The target is a DUF2384 domain-containing protein from Oceanospirillaceae.

Target sequence: MIDEWVPSTEGSAKISASELQQCLAVTALMAGDSSQAEQQLGEDTVKTLRSHIQLTEEQWQPALETFSADELFQLATFFTLAEMKFSGWQCGAKNPAIWIFRTLKRNGQLPEKDAIRHLKSLTDNRYIPYGSAL

Starting minibinder sequence: MNVVERLIESLKNASPENRFYARLMTTALRMYQRAMKEKDKKMAKYFLENIIFLDKKMGMKKFAKEFKKLYEELEKEDQ

This is the structural model for those sequences.
């Protein structure tokens, strides 16, 4: 068996703000019925978002600069939950939520510790929020 | 102060166990306002559905009248 080997980034290195806006619109549904959230995003959007998981923190940074602190926390929530609930989205230390939390931290815009603690309780990814398993 | 702003103000008093969901709801309310200003009915409906789920998740139910009002305003904008 020969799997398709892609030695370079698939598709665009540019993350669309429109796709991230759609993530914001389904984040609360992810906490409940993730299949409804996946259906609302649509197959093409889910595939594109999954491909972005392979991108580096530096490739994510320009897109993240267009969002407010509250929107960034909601995006981080989306990617934290999507890893747990979408098939094939396991990414561990590469989870985009980590890049988003690092952005919030650099900007002095972190949410309350209670909010972050609660989000951590919804995932088994030990790298969330800042990329350190410990 | 309009209905959305009153809801956001009330969410600042969320109990510790609801602060996570209150933060998500505050964001959803602001994005609902933006979608309505931009006349994006599809996105406004999506955010309203998020708001309704979050209200149930927090077990508050005290905003049911306000959610019904927001829904009715959305339907009138369709006319």
């Amino acid at each position: 068996m020969i799997d398709e080997w892609v030695p370079s980034t698939e598709g665009s290195a540019k993350i669309s703000a429109s796709e991230l806006q759609q993530c914001l619109a389904v984040t609360a549904l992810m906490a409940g019925d993730s299949s409804q959230a996946e259906q609302q995003l649509g197959e093409d959007t889910v595939k594109t978002l999954r491909s972005h998981i392979q991108l580096t923190e530096e490739q994510w940074q320009p897109a993240l600069e267009t969002f407010s602190a509250d929107e960034l926390f909601q995006l981080a929530t989306f990617f934290t939950l999507a890893e747990m609930k979408f098939s094939g989205w396991q990414c561990g230390a590469k989870n985009p939520a980590i890049w988003i939390f690092r952005t919030l931290k650099r900007n002095g815009q972190l949410p309350e510790k209670d909010a972050i603690r609660h989000l951590k309780s919804l995932t088994d990814n030990r790298y969330i929020p800042y990329g350190s398993a410990l | 102060m309009n209905v959305v702003e009153r809801l956001i103000e009330s969410l600042k008093n969320a109990s510790p166990e609801n602060r996570f969901y209150a933060r998500l709801m505050t964001t959803a309310l602001r994005m609902y306002q933006r979608a309505m200003k931009e006349k994006d009915k599809k996105m406004a409906k999506y955010f309203l559905e998020n708001i309704i789920f979050l209200d149930k998740k927090m077990g508050m139910k005290k905003f049911a009248k306000e959610f019904k009002k927001l829904y009715e305003e959305l339907e009138k904008e369709d006319q």

All structures and binding outcomes described here are predictions from modeled complexes, not measurements.

## Mutant 1: Arg19→Lys

Arg19, in the binder's second helix, forms a salt bridge with target Asp114. Introducing Arg19→Lys leaves the predicted affinity about the same, and the starting design remains the reference. The lysine keeps the positive charge but finds no steady partner, which suggests that this salt bridge contributes little.

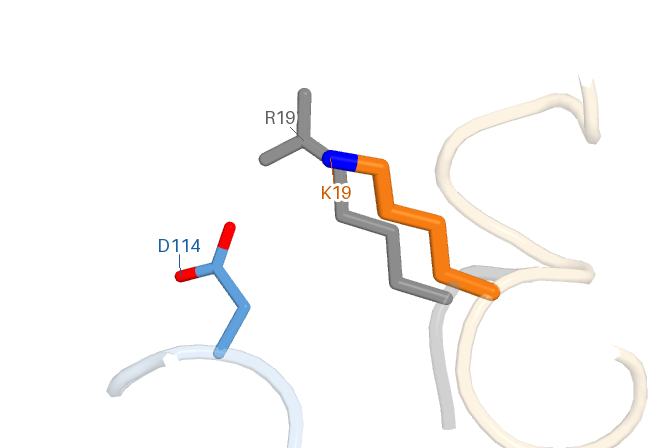
Arg19→Lys beside target Asp114, with the old side chain in gray, the new one in orange and the target in blue. Each close-up shows one of several predicted models, with close polar atoms joined by dashes; the text follows the consensus of the predictions, so the two can differ.

## Mutant 2: Tyr21→Phe + Phe47→Trp

Binder Tyr21 hydrogen-bonds to target His118, while Phe47, in the third helix, rests against target Leu24 and Ala25. The binder with both substitutions should bind far less avidly than the reference, and neither is kept. No reliable bound arrangement emerges. Phenylalanine lacks the hydrogen-bonding hydroxyl and tryptophan needs more room, so either could be responsible.

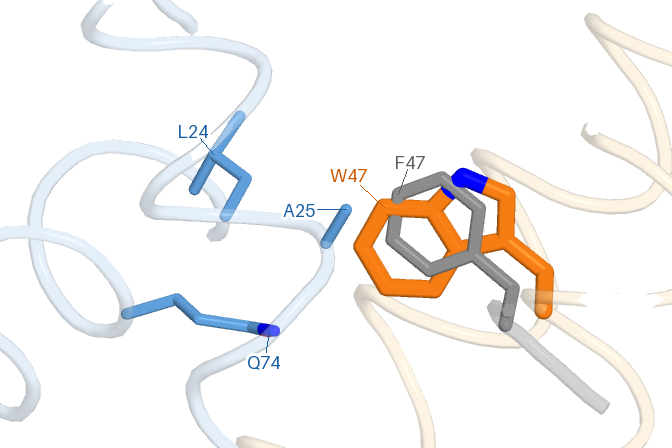
Phe47→Trp with target Leu24, Ala25 and Gln74.

## Mutant 3: Arg34→Ile + Glu49→Ser + Leu54→Met

Binder Arg34 pairs with target Glu71, Glu49 grazes target Gln40, and Leu54 lies against target Ala28. Carrying all three substitutions, the binder forms a predicted interaction far weaker than that of the reference, which stands. The model cannot place this mutant with confidence. Isoleucine cannot make the salt bridge, but the serine or the more flexible methionine may also be costly.

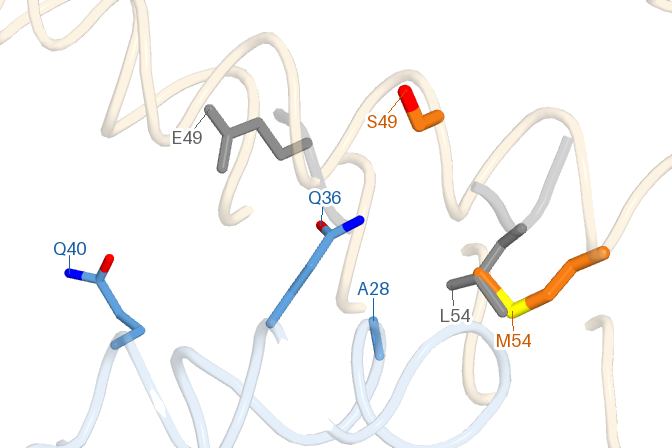
Leu54→Met and Glu49→Ser with target Ala28, Gln36 and Gln40.

## Mutant 4: Phe20→Tyr + Leu54→Met

Binder Phe20 sits in a largely nonpolar pocket formed by target Phe73, Thr77, Ala115, His118, Leu119 and Leu122, and Leu54 touches target Ala28. The double variant shows much poorer predicted binding and is set aside. Its position on the target is uncertain. Burying a hydroxyl in that pocket could be unfavorable, although Leu54→Met, shared with mutant 3, is also a candidate.

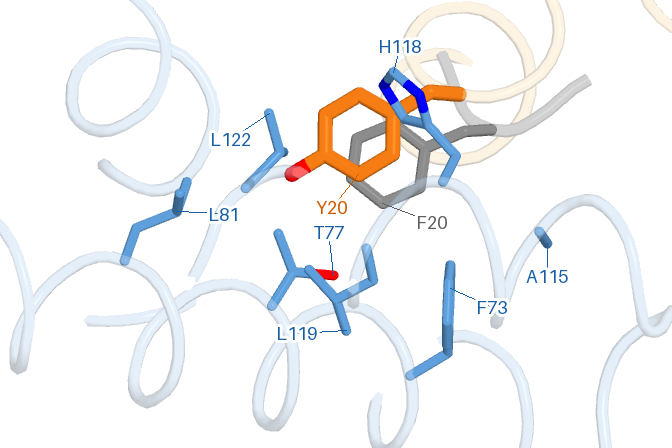
Phe20→Tyr among target Phe73, Thr77, Leu81, Ala115, His118, Leu119 and Leu122.

## Mutant 5: Arg23→Pro + Leu24→Phe

Binder Arg23 forms salt bridges with target Asp70 and Glu112 and lies along Phe73 and Pro111. Its neighbor, binder Leu24, meets target Phe73, Gln74 and Thr77. Together, the substitutions leave the modeled hold on the target far looser, and both are dropped. No convincing complex forms. Proline removes the charge and tends to disrupt helices, while phenylalanine may crowd the space that leucine fills.

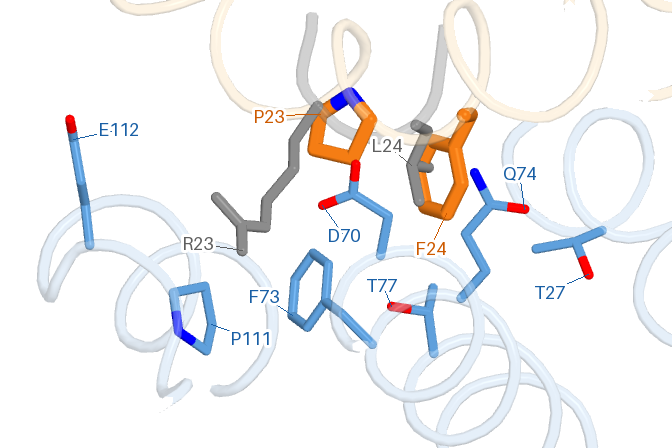
Leu24→Phe and Arg23→Pro with target Asp70, Phe73, Gln74, Thr77, Pro111 and Glu112.

## Mutant 6: Tyr21→Ile + Asn50→His

Binder Tyr21 hydrogen-bonds to target His118, and Asn50 to the backbone of target Ala25 and Ala28. Introducing this pair sharply lowers the predicted affinity, so the reference is unchanged. The model again finds no dependable fit. Isoleucine cannot bond to His118, and a rigid imidazole may suit the target backbone less well than an amide, but the effects cannot be separated.

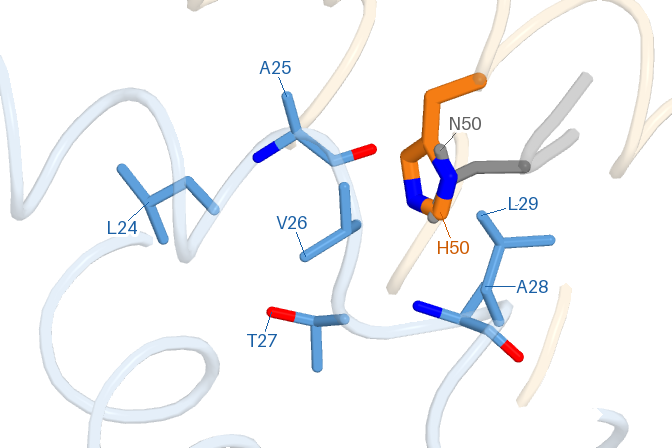
Asn50→His alongside target residues Leu24 through Leu29.

## Mutant 7: Tyr46→Met + Phe47→Tyr + Asn50→Gln

In the binder's third helix, Tyr46 touches target Ala25 and Gln40, Phe47 covers target Leu24 and Ala25, and Asn50 bonds to the backbone of target Ala25 and Ala28. The binder with these substitutions should bind more avidly than the reference, and it becomes the new reference.

Met46 keeps the contact with Ala25, and Tyr47 covers the same patch as before. Gln50 extends the backbone hydrogen bonding to target Leu24 and also nestles against Ala25, Val26 and Ala28. Nearby, binder Met43 reaches target Ala25, and Glu49 gains a hydrogen bond to target Gln40. Glutamine's longer reach is a plausible explanation, though no single substitution can be credited.

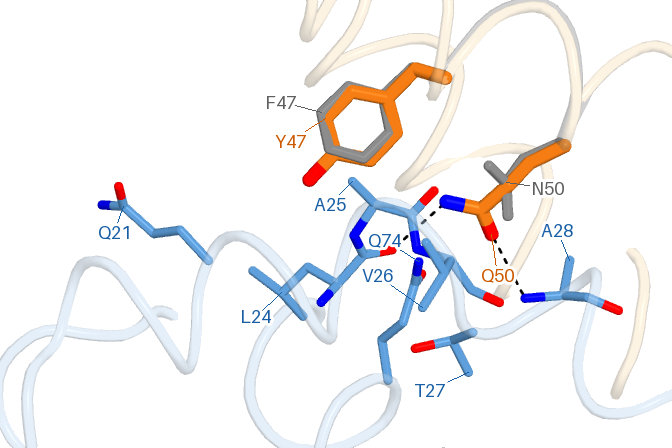
Asn50→Gln and Phe47→Tyr with target Gln21, Leu24 through Ala28, and Gln74.

## Mutant 8: Leu54→Asn

Binder Leu54 provides nonpolar cover for target Ala28. Carrying Leu54→Asn, the binder is predicted to interact far more weakly than the reference, so leucine stays. The asparagine only brushes Ala28. Binder Tyr47 gains a hydrogen bond to the backbone of target Gln21, but Tyr21 loses target His118 and binder Leu24 loses target Phe73. A short polar side chain probably fills this site poorly, and the distant losses suggest that the binder sits differently as a result.

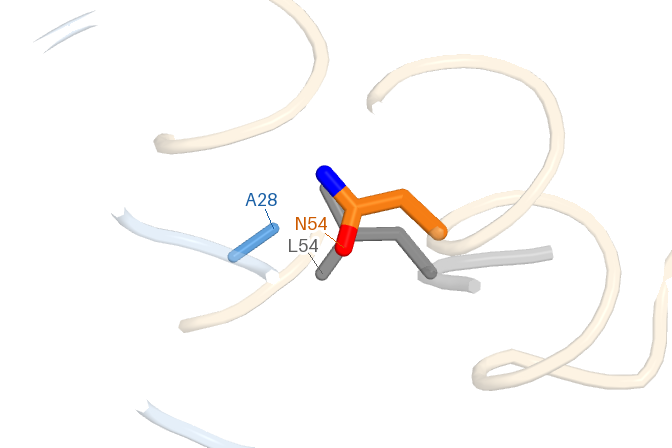
Leu54→Asn facing target Ala28.

## Mutant 9: Arg34→Tyr + Met43→Pro

Binder Arg34 forms a salt bridge with target Glu71, and Met43 touches target Ala25. The variant with both substitutions shows poorer predicted binding and is not retained. Neither new residue makes a lasting contact with the target. The cost could come from the missing charge pair, the lost packing, or proline's strain on the third helix.

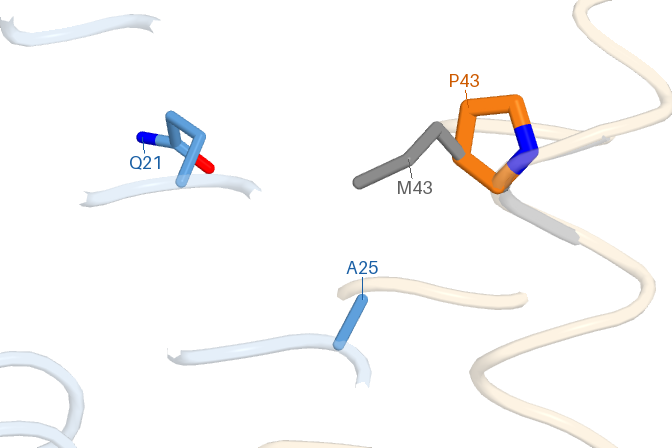
Met43→Pro near target Gln21 and Ala25.

## Mutant 10: Met31→Leu + Phe53→Val

Binder Met31 lies against target Glu71, while Phe53 spreads over target Ala28, Ala31 and Gly32. These substitutions leave the predicted hold about as it was, and the reference stands. Leu31 touches target Leu24 as well as Glu71, whereas Val53 only skims target Ala28 and Leu29. Binder Tyr47 gains a bond to the backbone of target Gln21, while Met43 and Gln50 lose some packing. Gains and losses may cancel, or both positions may simply be tolerant.

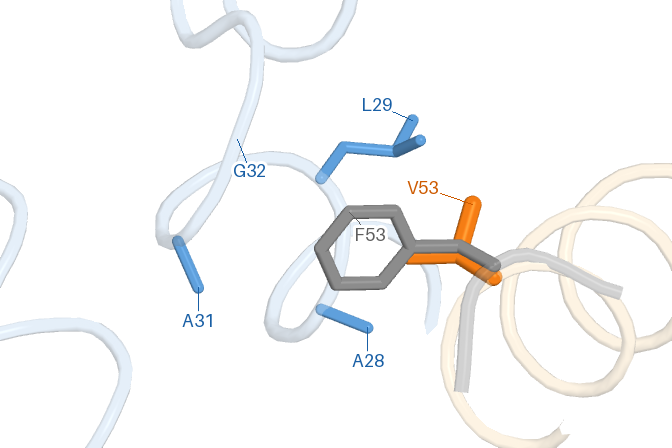
Phe53→Val over target Ala28, Leu29, Ala31 and Gly32.

## Mutant 11: Asn13→Lys + Met31→Leu + Phe53→Val

Binder Asn13, in the first helix, has no steady target contact. Met31 meets target Glu71, and Phe53 covers target Ala28, Ala31 and Gly32. Introducing all three substitutions keeps the predicted affinity near that of the reference, and none is adopted. Lys13 also stays clear of the target, Leu31 again reaches target Leu24, and Val53 rests on target Ala28 alone. The resemblance to mutant 10 suggests that the lysine matters little.

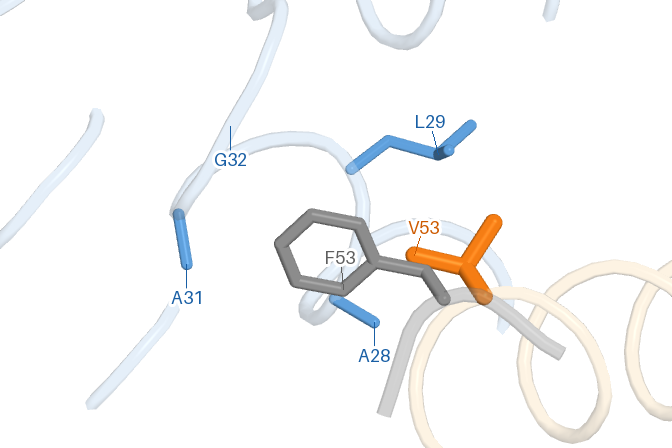
Phe53→Val in mutant 11, with target Ala28, Leu29, Ala31 and Gly32.

## Mutant 12: Ser10→Glu + Met31→Leu

Binder Ser10, also in the first helix, does not engage the target, and Met31 touches target Glu71. The binder with this pair should bind more avidly than the reference, and both substitutions are carried forward.

Glu10 remains off the interface, while Leu31 contacts target Leu24 and Glu71. Some packing disappears: binder Phe20 with target Thr77, binder Leu24 with target Phe73, and binder Met43 with target Ala25. The contacts therefore do not fully explain the gain. Leucine may help now that Phe53 is retained, or glutamate may stabilize its helix.

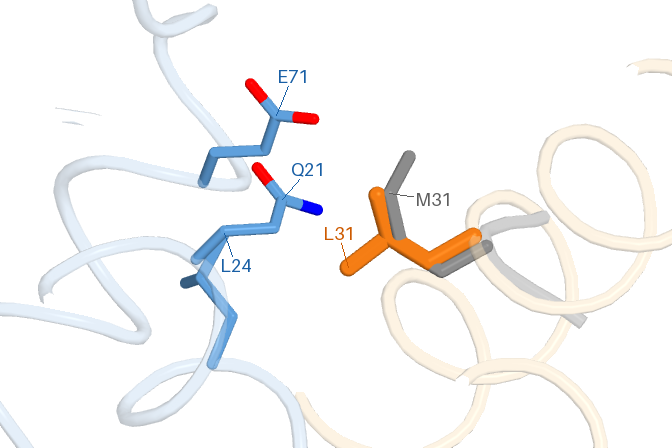
Met31→Leu with target Gln21, Leu24 and Glu71.

## Mutant 13: Gln50→Tyr

In the current reference, binder Gln50 hydrogen-bonds to the backbone of target Leu24, Ala25, Thr27 and Ala28. Carrying Gln50→Tyr, the binder forms a far weaker predicted interaction, so glutamine stays.

The tyrosine lies against target Thr27, Ala28 and Gln74 but makes none of those bonds. Binder Glu49 also loses its bond to target Gln40, and Phe53 loses target Leu29 and Gly32, although the second helix gains some contacts. Ring packing apparently cannot replace an amide fitted to the target backbone, a reading consistent with the histidine in mutant 6.

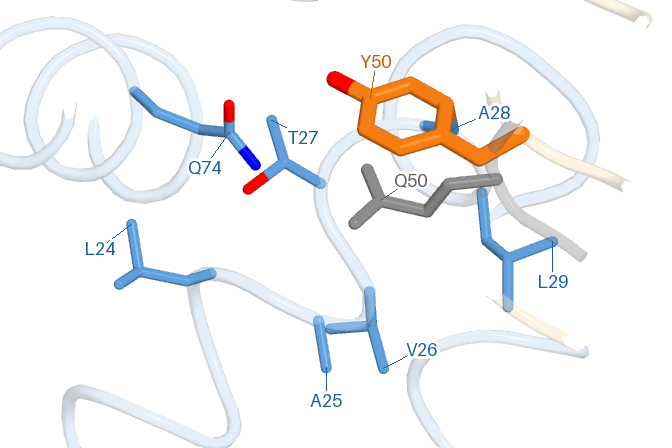
Gln50→Tyr with target Leu24 through Leu29 and Gln74.

## Mutant 14: Ala28→Asn

Ala28 of the binder, in the second helix, only grazes target Gln74. The Ala28→Asn variant shows better predicted binding and becomes the reference. The asparagine hydrogen-bonds to Gln74. Along the same helix, Phe20, Leu24 and Thr27 pick up packing with target Thr77, Phe73 and Glu71, respectively, while binder Phe53 loses target Leu29. The amide likely supplies a polar partner that alanine's methyl group cannot, and it may help seat the helix.

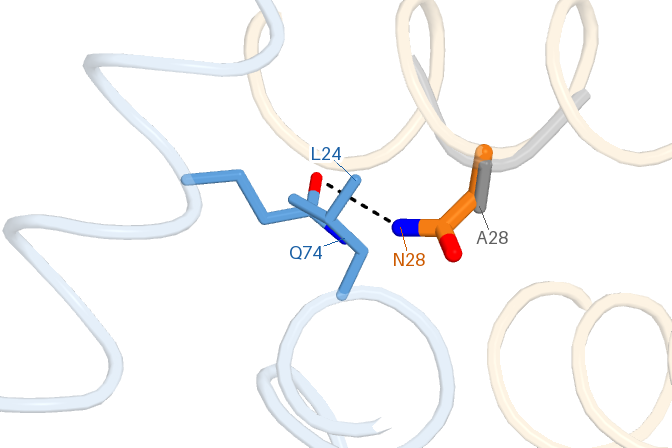
Binder Ala28→Asn beside target Leu24 and Gln74.

## Mutant 15: Tyr47→Phe

Binder Tyr47 rests on target Leu24 and Ala25. Tyr47→Phe leaves the modeled hold essentially as it was, and the reference keeps its tyrosine. Phenylalanine covers the same residues, although binder Met46 loses a contact with target Gln40. The hydroxyl appears dispensable, which suggests that the gain in mutant 7 owes more to the other substitutions.

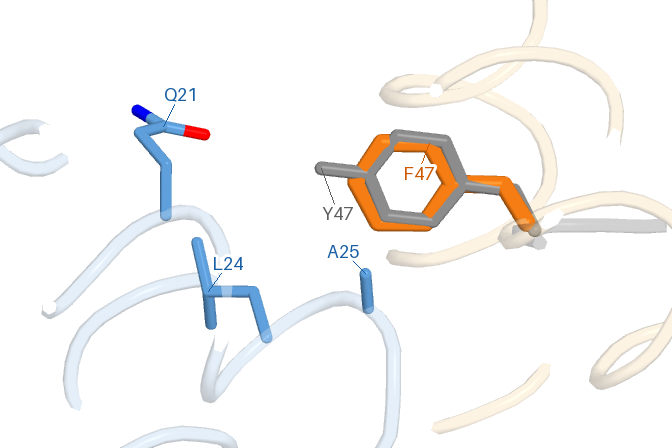
Tyr47→Phe with target Gln21, Leu24 and Ala25.

## Mutant 16: Phe20→Met + Tyr47→Phe

Binder Phe20 fills the pocket around target Phe73, His118 and Leu119, while Tyr47 covers target Leu24 and Ala25. Introducing both substitutions lowers the predicted affinity, and neither is kept.

Phe47 preserves its packing, but Met20 touches only target His118 and Leu122. Binder Tyr21 loses target His118 and Arg23 loses its salt bridge to target Asp70, despite some new packing elsewhere. Because Tyr47→Phe alone is about neutral, methionine is the likely cause. Its slender chain seems unable to fill the pocket as the phenyl ring does.

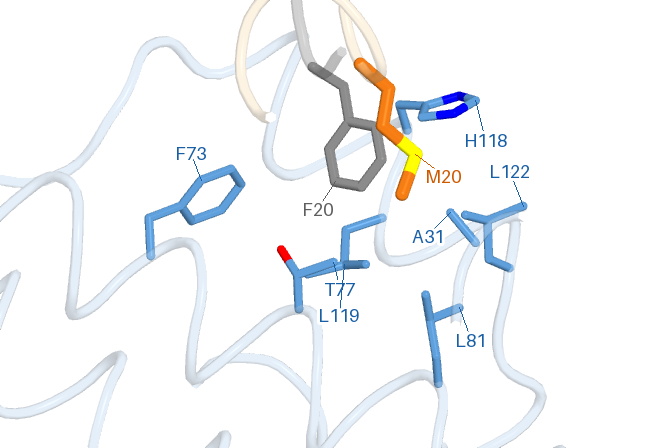
Phe20→Met with target Phe73, Thr77, Leu81, His118, Leu119 and Leu122.

## The final design

The best design is mutant 14, which carries Ser10→Glu + Ala28→Asn + Met31→Leu + Tyr46→Met + Phe47→Tyr + Asn50→Gln. It is predicted to bind far better than the starting design, through a confidently modeled interface.

Final sequence: MNVVERLIEELKNASPENRFYARLMTTNLRLYQRAMKEKDKKMAKMYLEQIIFLDKKMGMKKFAKEFKKLYEELEKEDQ

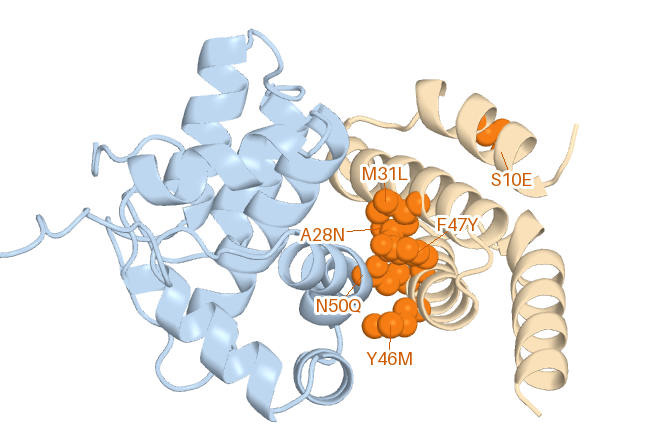
The final complex, with the target in pale blue, the binder in pale orange and the side chains that differ from the start as orange spheres.

## What the target wants

On the binder's second helix, the predictions favor phenylalanine at position 20 to fill the target's nonpolar pocket and asparagine at 28 to bond with target Gln74. Leucine at 24 and 31 provides packing, Tyr21 bonds to target His118, and Arg23 and Arg34 answer target Asp70, Glu112 and Glu71. Support for these latter residues is less direct, since they change only in combination. The salt bridge from binder Arg19 appears optional.

On the third helix, the predictions favor glutamine at 50 to bond with the target backbone between Leu24 and Ala28, and leucine at 54 against target Ala28. Position 47 accepts either phenylalanine or tyrosine, methionine is compatible at 46, and position 53 tolerates valine, at least alongside Leu31.

The clearest things to avoid are tyrosine at binder position 50, a short polar residue at 54 and methionine at 20. Helical prolines, lost arginine charges at 23 or 34, replacements for Tyr21, methionine at 54 and larger rings at 20, 24 or 47 all occur in mutants predicted to bind more weakly, though their individual costs remain unresolved.